Side-chain replacements in a minibinder against a nonstructural protein

The binder covers a patch of the target, a nonstructural protein, made up of several strands, an adjoining loop and neighbouring helices. Aromatic and aliphatic side chains line the strands, with acidic groups on either side. The binder is an 87-residue helical minibinder that lays its third helix across this surface.

Target sequence: MKVCYYSIKDNVSGHFGPLVSAINDDVAKREIRSLVSLPDSPFSKYPADYDLYYLGELNDETGTFESDVSFICSLVTVKPLEVIKFEKSDVSDTVQQ

Starting binder sequence: SIRSVRELARAAVRGKVPERYREPVARVLRKLAAREKDELDRLRLRGAARQIRKGLKPHAESLELVYERLSGFKSIGELVAFAAAPQ

Folding the sequences together gives this model.
């Protein structure tokens, strides 16, 4: 089994954050979506400042790390436009059905 | 059956690259990444190469770039020759 490693880069500071492990990119995005959903996190407040990167994978048989830094997405694309849709839904709940 | 670079580029952005072309296309994308002046585009092309090598669709923010770069070749033969050439 291979474990993949990811990091969120803060484009303002230029620094990569702590490692996140996942079995693939889709699981990594799901985990990041959880972080973007936290109301007080910088990822929810400033998602455009952060990008998700793949860093490489660990071979659990040999203990070797195969480094391959590459871009996945902006956290803007992980945080859905549902905030706007929820605001419209909230208005609909208070004004119309 | 892919007969043109345009068809191969479309297959790439759909995650439908036939197995025989996955490594050549991935090598092309990595070589193009090494020549790319923009750091973000370099890493986008590297990520696309990783996905293509696995038979997967590149991430959404990389699709336009991948299509544009692969479509720059005149033929599949030119693309394969570029993949095979030493750096």
């Amino acid at each position: 089994m291979k474990v993949c490693y990811y990091s969120i880069k803060d484009n303002v500071s230029g620094h990569f954050g702590p490692l996140v492990s996942a079995i693939n990119d889709d699981v990594a995005k799901r985990e990041i979506r959880s972080l973007v959903s936290l109301p007080d996190s910088p990822f929810s407040k400033y998602p455009a400042d952060y990008d998700l990167y793949y860093l490489g994978e660990l071979n659990d048989e040999t203990g070797t790390f195969e480094s391959d830094v590459s871009f996945i997405c902006s956290l803007v694309t992980v945080k859905p436009l549902e905030v706007i849709k929820f605001e419209k839904s909230d208005v609909s709940d208070t004004v119309q059905q | 059956s892919i007969r043109s670079v345009r068809e191969l580029a479309r297959a790439a952005v759909r995650g439908k690259v036939p197995e025989r072309y996955r490594e050549p296309v991935a090598r092309v994308l990595r070589k193009l990444a090494a020549r790319e002046k923009d750091e973000l585009d370099r890493l986008r092309l590297r990520g696309a190469a990783r996905q293509i090598r696995k038979g997967l669709k590149p991430h959404a923010e990389s699709l336009e770039l991948v299509y544009e770069r692969l479509s720059g070749f005149k033929s599949i033969g030119e693309l394969v020759a570029f993949a095979a050439a030493p750096q």

All structures here come from modelling, and every effect on binding is a prediction from those models rather than a measurement. Each variant is built on the best design so far, the baseline, and compared with it.

At the outset, Leu40, Leu43 and Arg44 in the binder's third helix gather around target Phe71. Binder Arg30 and Arg46 form salt bridges with target Asp68, and binder Arg50 forms one with target Asp25. Binder His59 and Glu61 add hydrogen bonds and further packing.

The first variant, His59Gln, is predicted to bind far more weakly. In the baseline, this loop histidine hydrogen bonds to target Asp25 and Lys29 and rests against Asp25 and Ile72. With glutamine, the binder has no reliable placement, so its new contacts cannot be read. Glutamine can also make hydrogen bonds, which suggests that the missing ingredient is the flat, rigid ring.

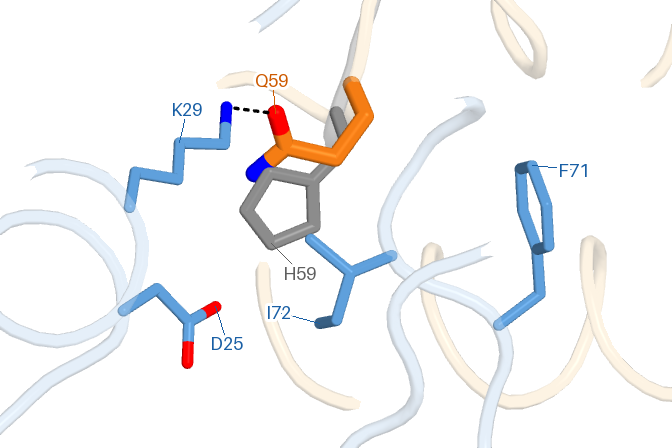
His59Gln near target Asp25, Lys29, Phe71 and Ile72, with the old side chain in gray, the new one in orange and target residues in blue. Each close-up shows one of several predicted models, with close polar atoms joined by dashes; the discussion ignores those that don't recur across predictions.

With Arg50Tyr, the modelled interface deteriorates sharply. The arginine, on the third helix, pairs with target Asp25 while lying against target Tyr54. Tyrosine could in principle meet another aromatic ring, but it has no positive charge to offer the aspartate. That loss may be why the model no longer settles on a binding arrangement.

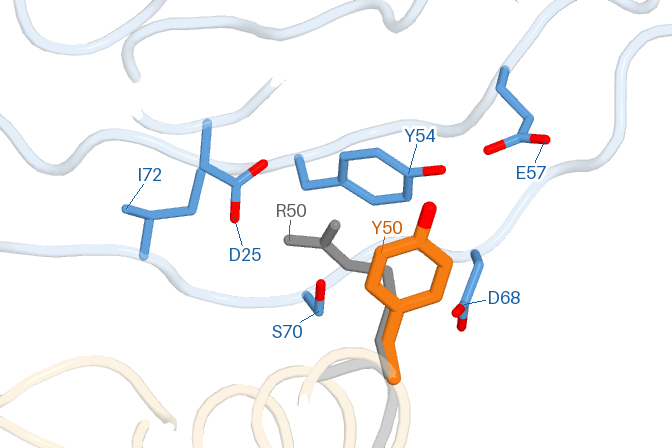
Arg50Tyr laid onto the baseline pose, near target Asp25, Tyr54 and Ile72.

Gly47Leu is predicted to bind much worse. This glycine, also in the third helix, only grazes target Ser70 and Phe71, and the leucine variant cannot be docked with confidence. A lightly touching glycine can look like a gap to fill, but here the helix probably passes too close to the target strand to admit a branched side chain.

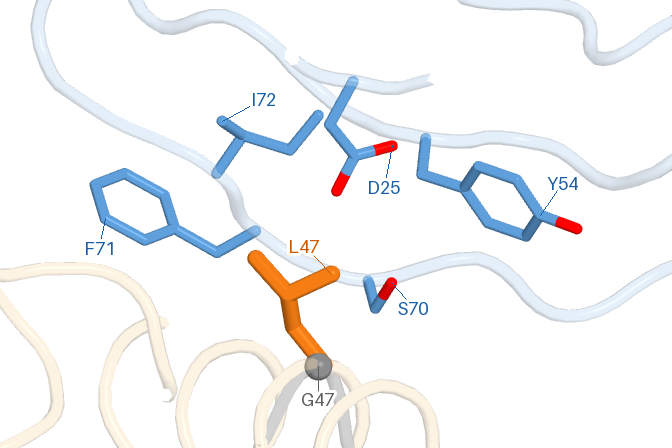
Gly47Leu superimposed on the baseline pose, beside target Ser70 and Phe71.

Replacing the binder's Leu40, as Leu40Gln, gives a design predicted to bind more weakly. Leucine sits against the ring of target Phe71, a simple hydrophobic pairing. Glutamine is comparable in size but ends in an amide that prefers water or hydrogen-bonding partners, so it is likely a poorer cover for the ring. Its actual contacts are uncertain because the complex is not dependably modelled.

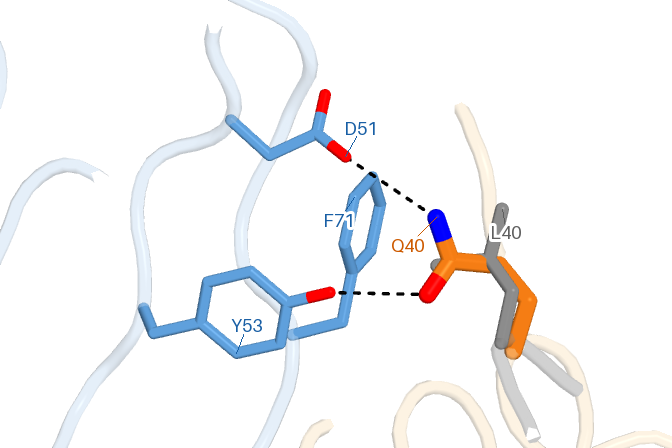
Leu40Gln with target Asp51, Tyr53 and Phe71.

For Arg50Asn, predicted binding is far weaker, and the binder's position becomes uncertain. Asparagine is polar, but it is neutral and short. It cannot replace the salt bridge to target Asp25 and presumably offers little surface to target Tyr54.

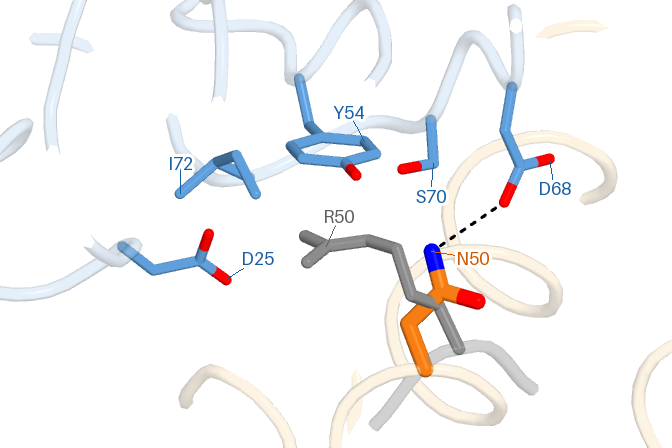
Arg50Asn among target Asp25, Tyr54 and Ile72.

Arg50Val is likewise predicted to bind much worse, with no trustworthy complex to inspect. Valine has neither the charge for target Asp25 nor arginine's reach toward target Tyr54, and its branching near the backbone suits helices poorly. Aromatic, small polar and small hydrophobic residues have now all fallen short of arginine here.

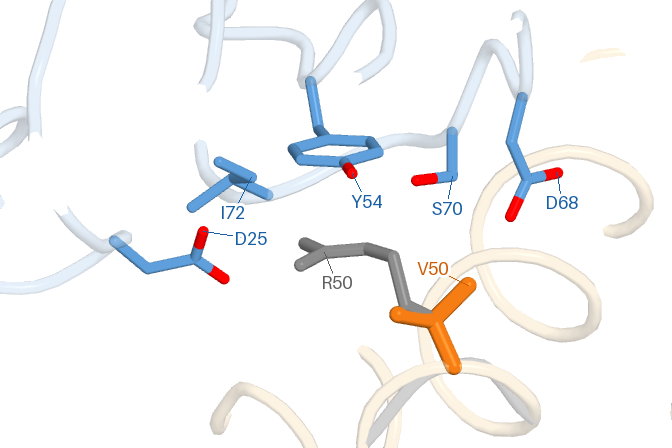
Arg50Val placed on the baseline pose, near target Asp25, Tyr54 and Ile72.

The modelled interface deteriorates greatly with Leu40Ala, which also leaves the docking unresolved. Alanine is nonpolar and comfortable in a helix, but its methyl group probably cannot reach target Phe71 as leucine does. Taken with the glutamine result, this suggests that the position needs both bulk and hydrophobic character.

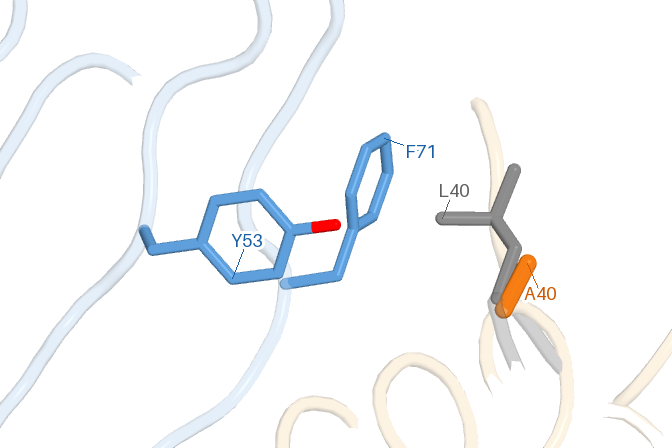
Leu40Ala opposite target Tyr53 and Phe71.

Leu43Lys is predicted to bind far more weakly. Binder Leu43 nestles among target Tyr53, Val69, Ser70 and Phe71, and its backbone hydrogen bonds to that of Phe71. No convincing arrangement emerges for the lysine variant. A plausible cause is the cost of putting a charge in this largely nonpolar site, with target Lys9 nearby to repel it.

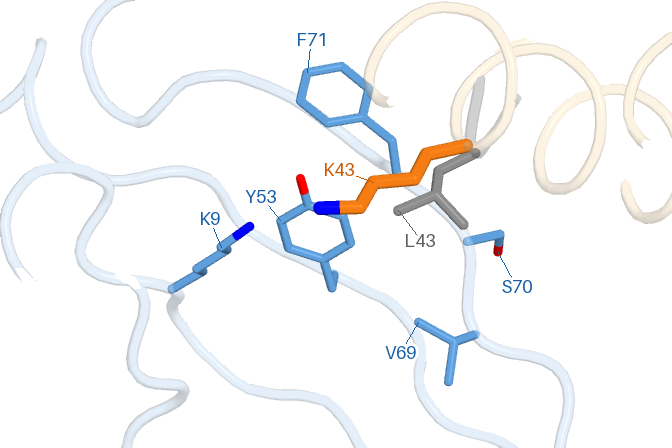
Leu43Lys overlaid on the baseline pose, with target Lys9, Tyr53, Val69, Ser70 and Phe71.

Arg44Lys is predicted to bind far more tightly, and it becomes the baseline. The binder's arginine lies against target Phe71, and the lysine does the same. Both are positive and both have an aliphatic stretch that can cover an aromatic ring. The slimmer lysine may fit more easily, but the contacts do not explain a gain of this size.

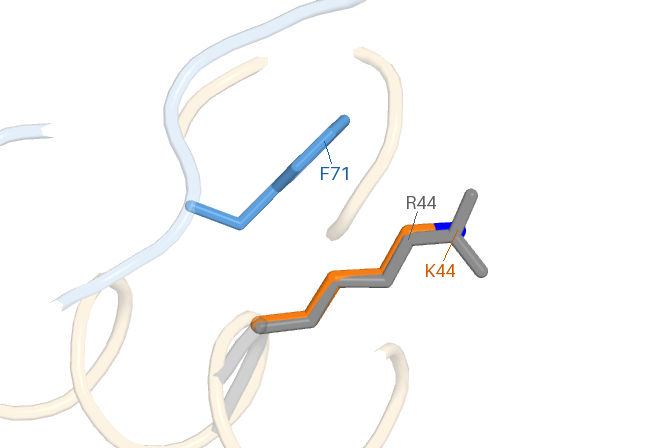
Arg44Lys next to target Phe71.

On this new baseline, Leu43Gly leaves the modelled interface about as good as before and is not carried forward. The leucine's packing against target Tyr53, Val69, Ser70 and Phe71 disappears, while the backbone hydrogen bond to Phe71 survives. Elsewhere, binder Glu39 gains a salt bridge with target Lys9, and binder Arg46 trades its hydrogen bond to the target Val69 backbone for contact with Ser70. These shifts may compensate. The result suggests that the trouble with lysine at 43 is what it introduces more than the loss of leucine, although that comparison spans different baselines.

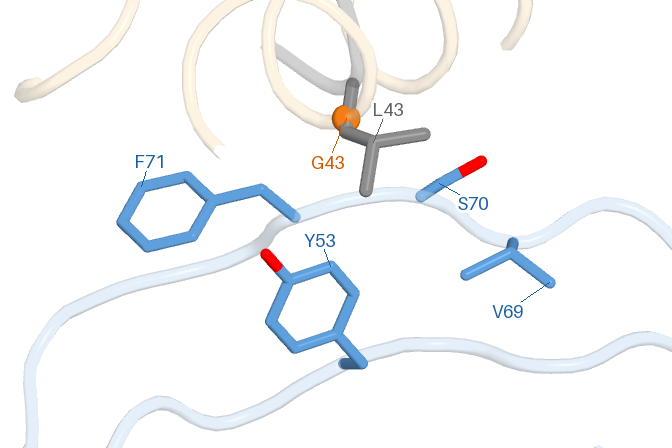
Leu43Gly facing target Tyr53, Val69, Ser70 and Phe71.

Arg50Lys is predicted to bind much worse. The lysine still lies against target Tyr54, but the salt bridge with target Asp25 is gone, and a new one between binder Glu39 and target Lys9 does not make up the difference. Positive charge alone is therefore not enough in the model. Arginine's longer reach and broad guanidinium group seem necessary to engage the aspartate, which fits all the replacements tried here.

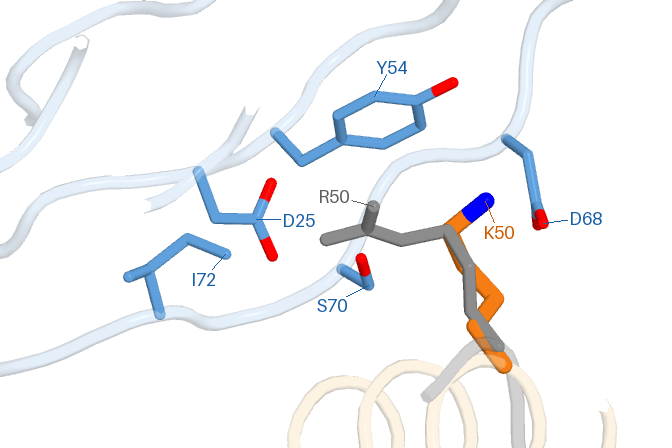
Arg50Lys near target Asp25, Tyr54 and Ile72.

With Leu43Tyr, predicted binding is essentially unchanged, so leucine stays. Tyrosine meets the same target residues, Tyr53, Val69, Ser70 and Phe71, and keeps the backbone hydrogen bond. Binder Glu39 again pairs with target Lys9. The site appears to accept uncharged residues of very different sizes without rewarding extra bulk.

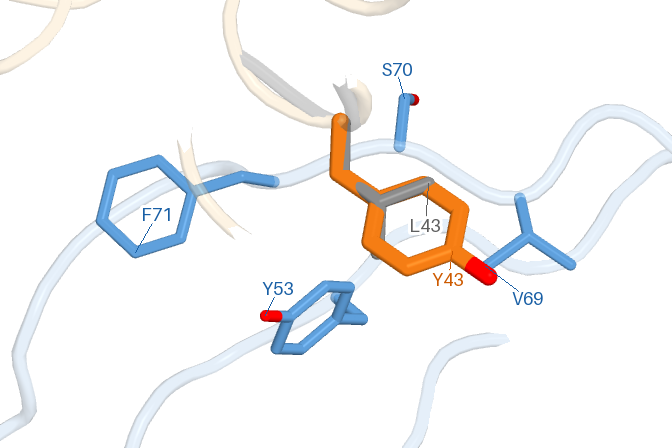
Leu43Tyr with the old binder laid onto the new pose, beside target Tyr53, Val69, Ser70 and Phe71.

Glu39Phe is predicted to bind about as well as the baseline and is not adopted. The glutamate, in the binder's third helix, makes only marginal contact with target Lys9, whereas phenylalanine settles against target Lys9, Phe16 and Tyr53. The added hydrophobic contact may simply offset the lost attraction between opposite charges. A fuller set of contacts does not necessarily make a better design.

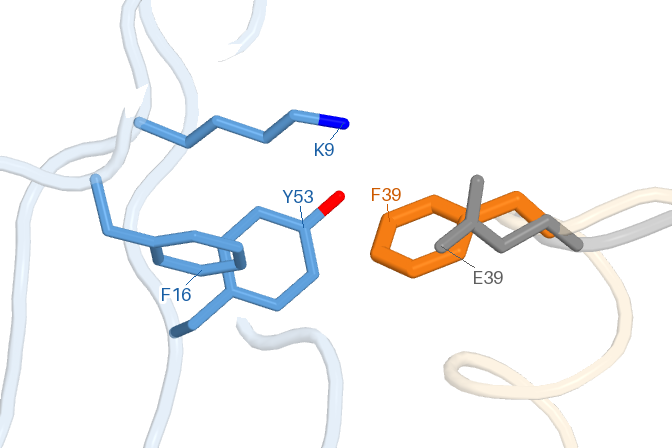
Glu39Phe with target Lys9, Phe16 and Tyr53.

The modelled interface deteriorates with Lys54Trp. The binder's lysine, on the third helix, sits near target Lys2, so removing its charge might be expected to relieve repulsion. The tryptophan, however, finds no lasting partner on the target. It may leave a large hydrophobic group exposed while giving up a charge useful near the acidic part of the surface, though the contacts alone do not establish the cause.

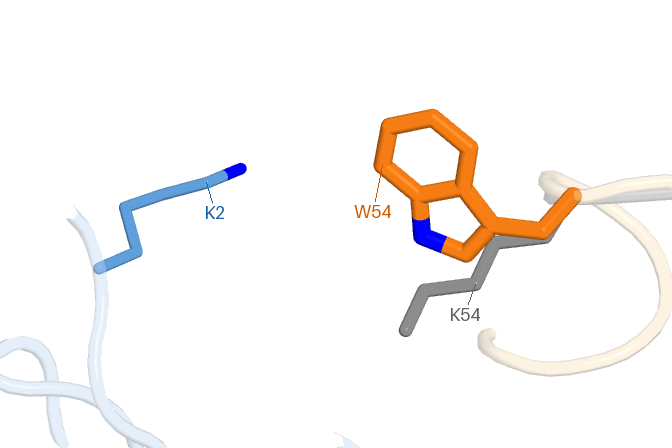
Lys54Trp and target Lys2.

His59Trp is predicted to bind better and is carried forward alongside Lys44. The histidine's hydrogen bonds to target Asp25 and Lys29 are lost, but the larger ring keeps contact with Asp25 and Ile72 and now lies against Lys29 too. Salt bridges also appear between binder Glu39 and target Lys9, and between binder Lys54 and target Asp25, so some of the gain may be indirect. Since glutamine fares poorly here and tryptophan well, a broad aromatic face seems to matter more than hydrogen bonding.

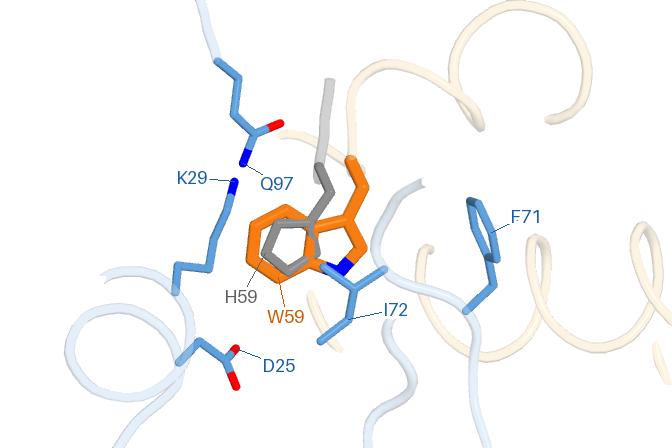
His59Trp among target Asp25, Lys29, Phe71 and Ile72.

Ala60Glu makes no appreciable difference to predicted binding, and alanine is retained. The position is in the binder's fourth helix, between Trp59 and Glu61, yet neither alanine nor glutamate touches the target consistently. The side chain probably points toward solvent, where a charge is easily accommodated.

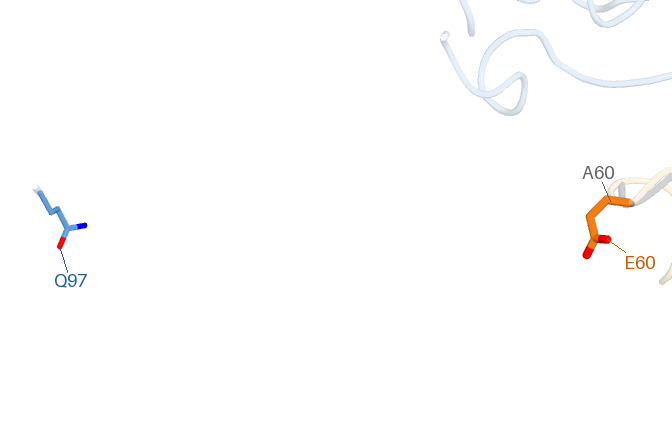
Ala60Glu and target Gln97.

Ala48Gly is predicted to bind far more weakly, and the binder can no longer be positioned reliably. The alanine makes no sustained contact with the target, so lost interface contacts are not the explanation. Glycine favors helices much less than alanine, and placing it directly after binder Gly47 may loosen the third helix or its packing within the binder. That could matter more here than at position 43, where glycine is tolerated.

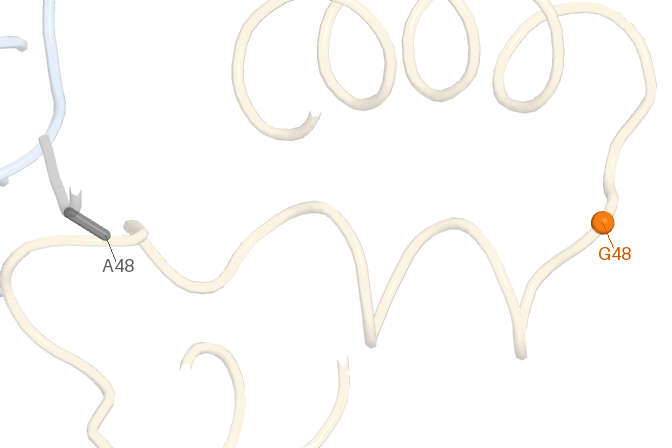
Ala48Gly laid onto the baseline pose, with no target residue close enough to be drawn.

The best design overall is Arg44Lys/His59Trp. It has a confidently modelled interface and is predicted to bind far better than the starting binder.

Final binder sequence: SIRSVRELARAAVRGKVPERYREPVARVLRKLAAREKDELDRLKLRGAARQIRKGLKPWAESLELVYERLSGFKSIGELVAFAAAPQ

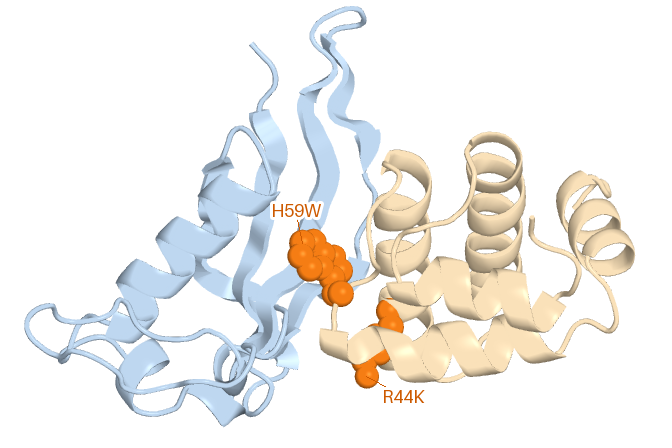
The whole final complex, with the target in pale blue, the binder in pale orange and the side chains that differ from the start as orange spheres.

Against this target, the predictions favor a binder that surrounds target Phe71 with a sizeable hydrophobic residue such as leucine at 40, lysine in preference to arginine at 44, and an uncharged residue at 43, whose backbone bonds to the target strand. Around target Asp25, they favor arginine specifically at binder position 50, a large aromatic ring at 59 and lysine over tryptophan at 54. Binder Arg30 and Arg46 pair with target Asp68, and binder Glu61 contacts target Phe71, Cys73, Ser74 and Thr77, but these positions are not varied, so their importance is untested. Binder positions 39 and 60 tolerate the replacements tried. The changes to avoid, according to the models, are bulk at Gly47, lysine at 43, a small or polar residue at 40, glutamine at 59, giving up Arg50, and glycine at 48, where alanine probably supports the helix that carries most of the interface.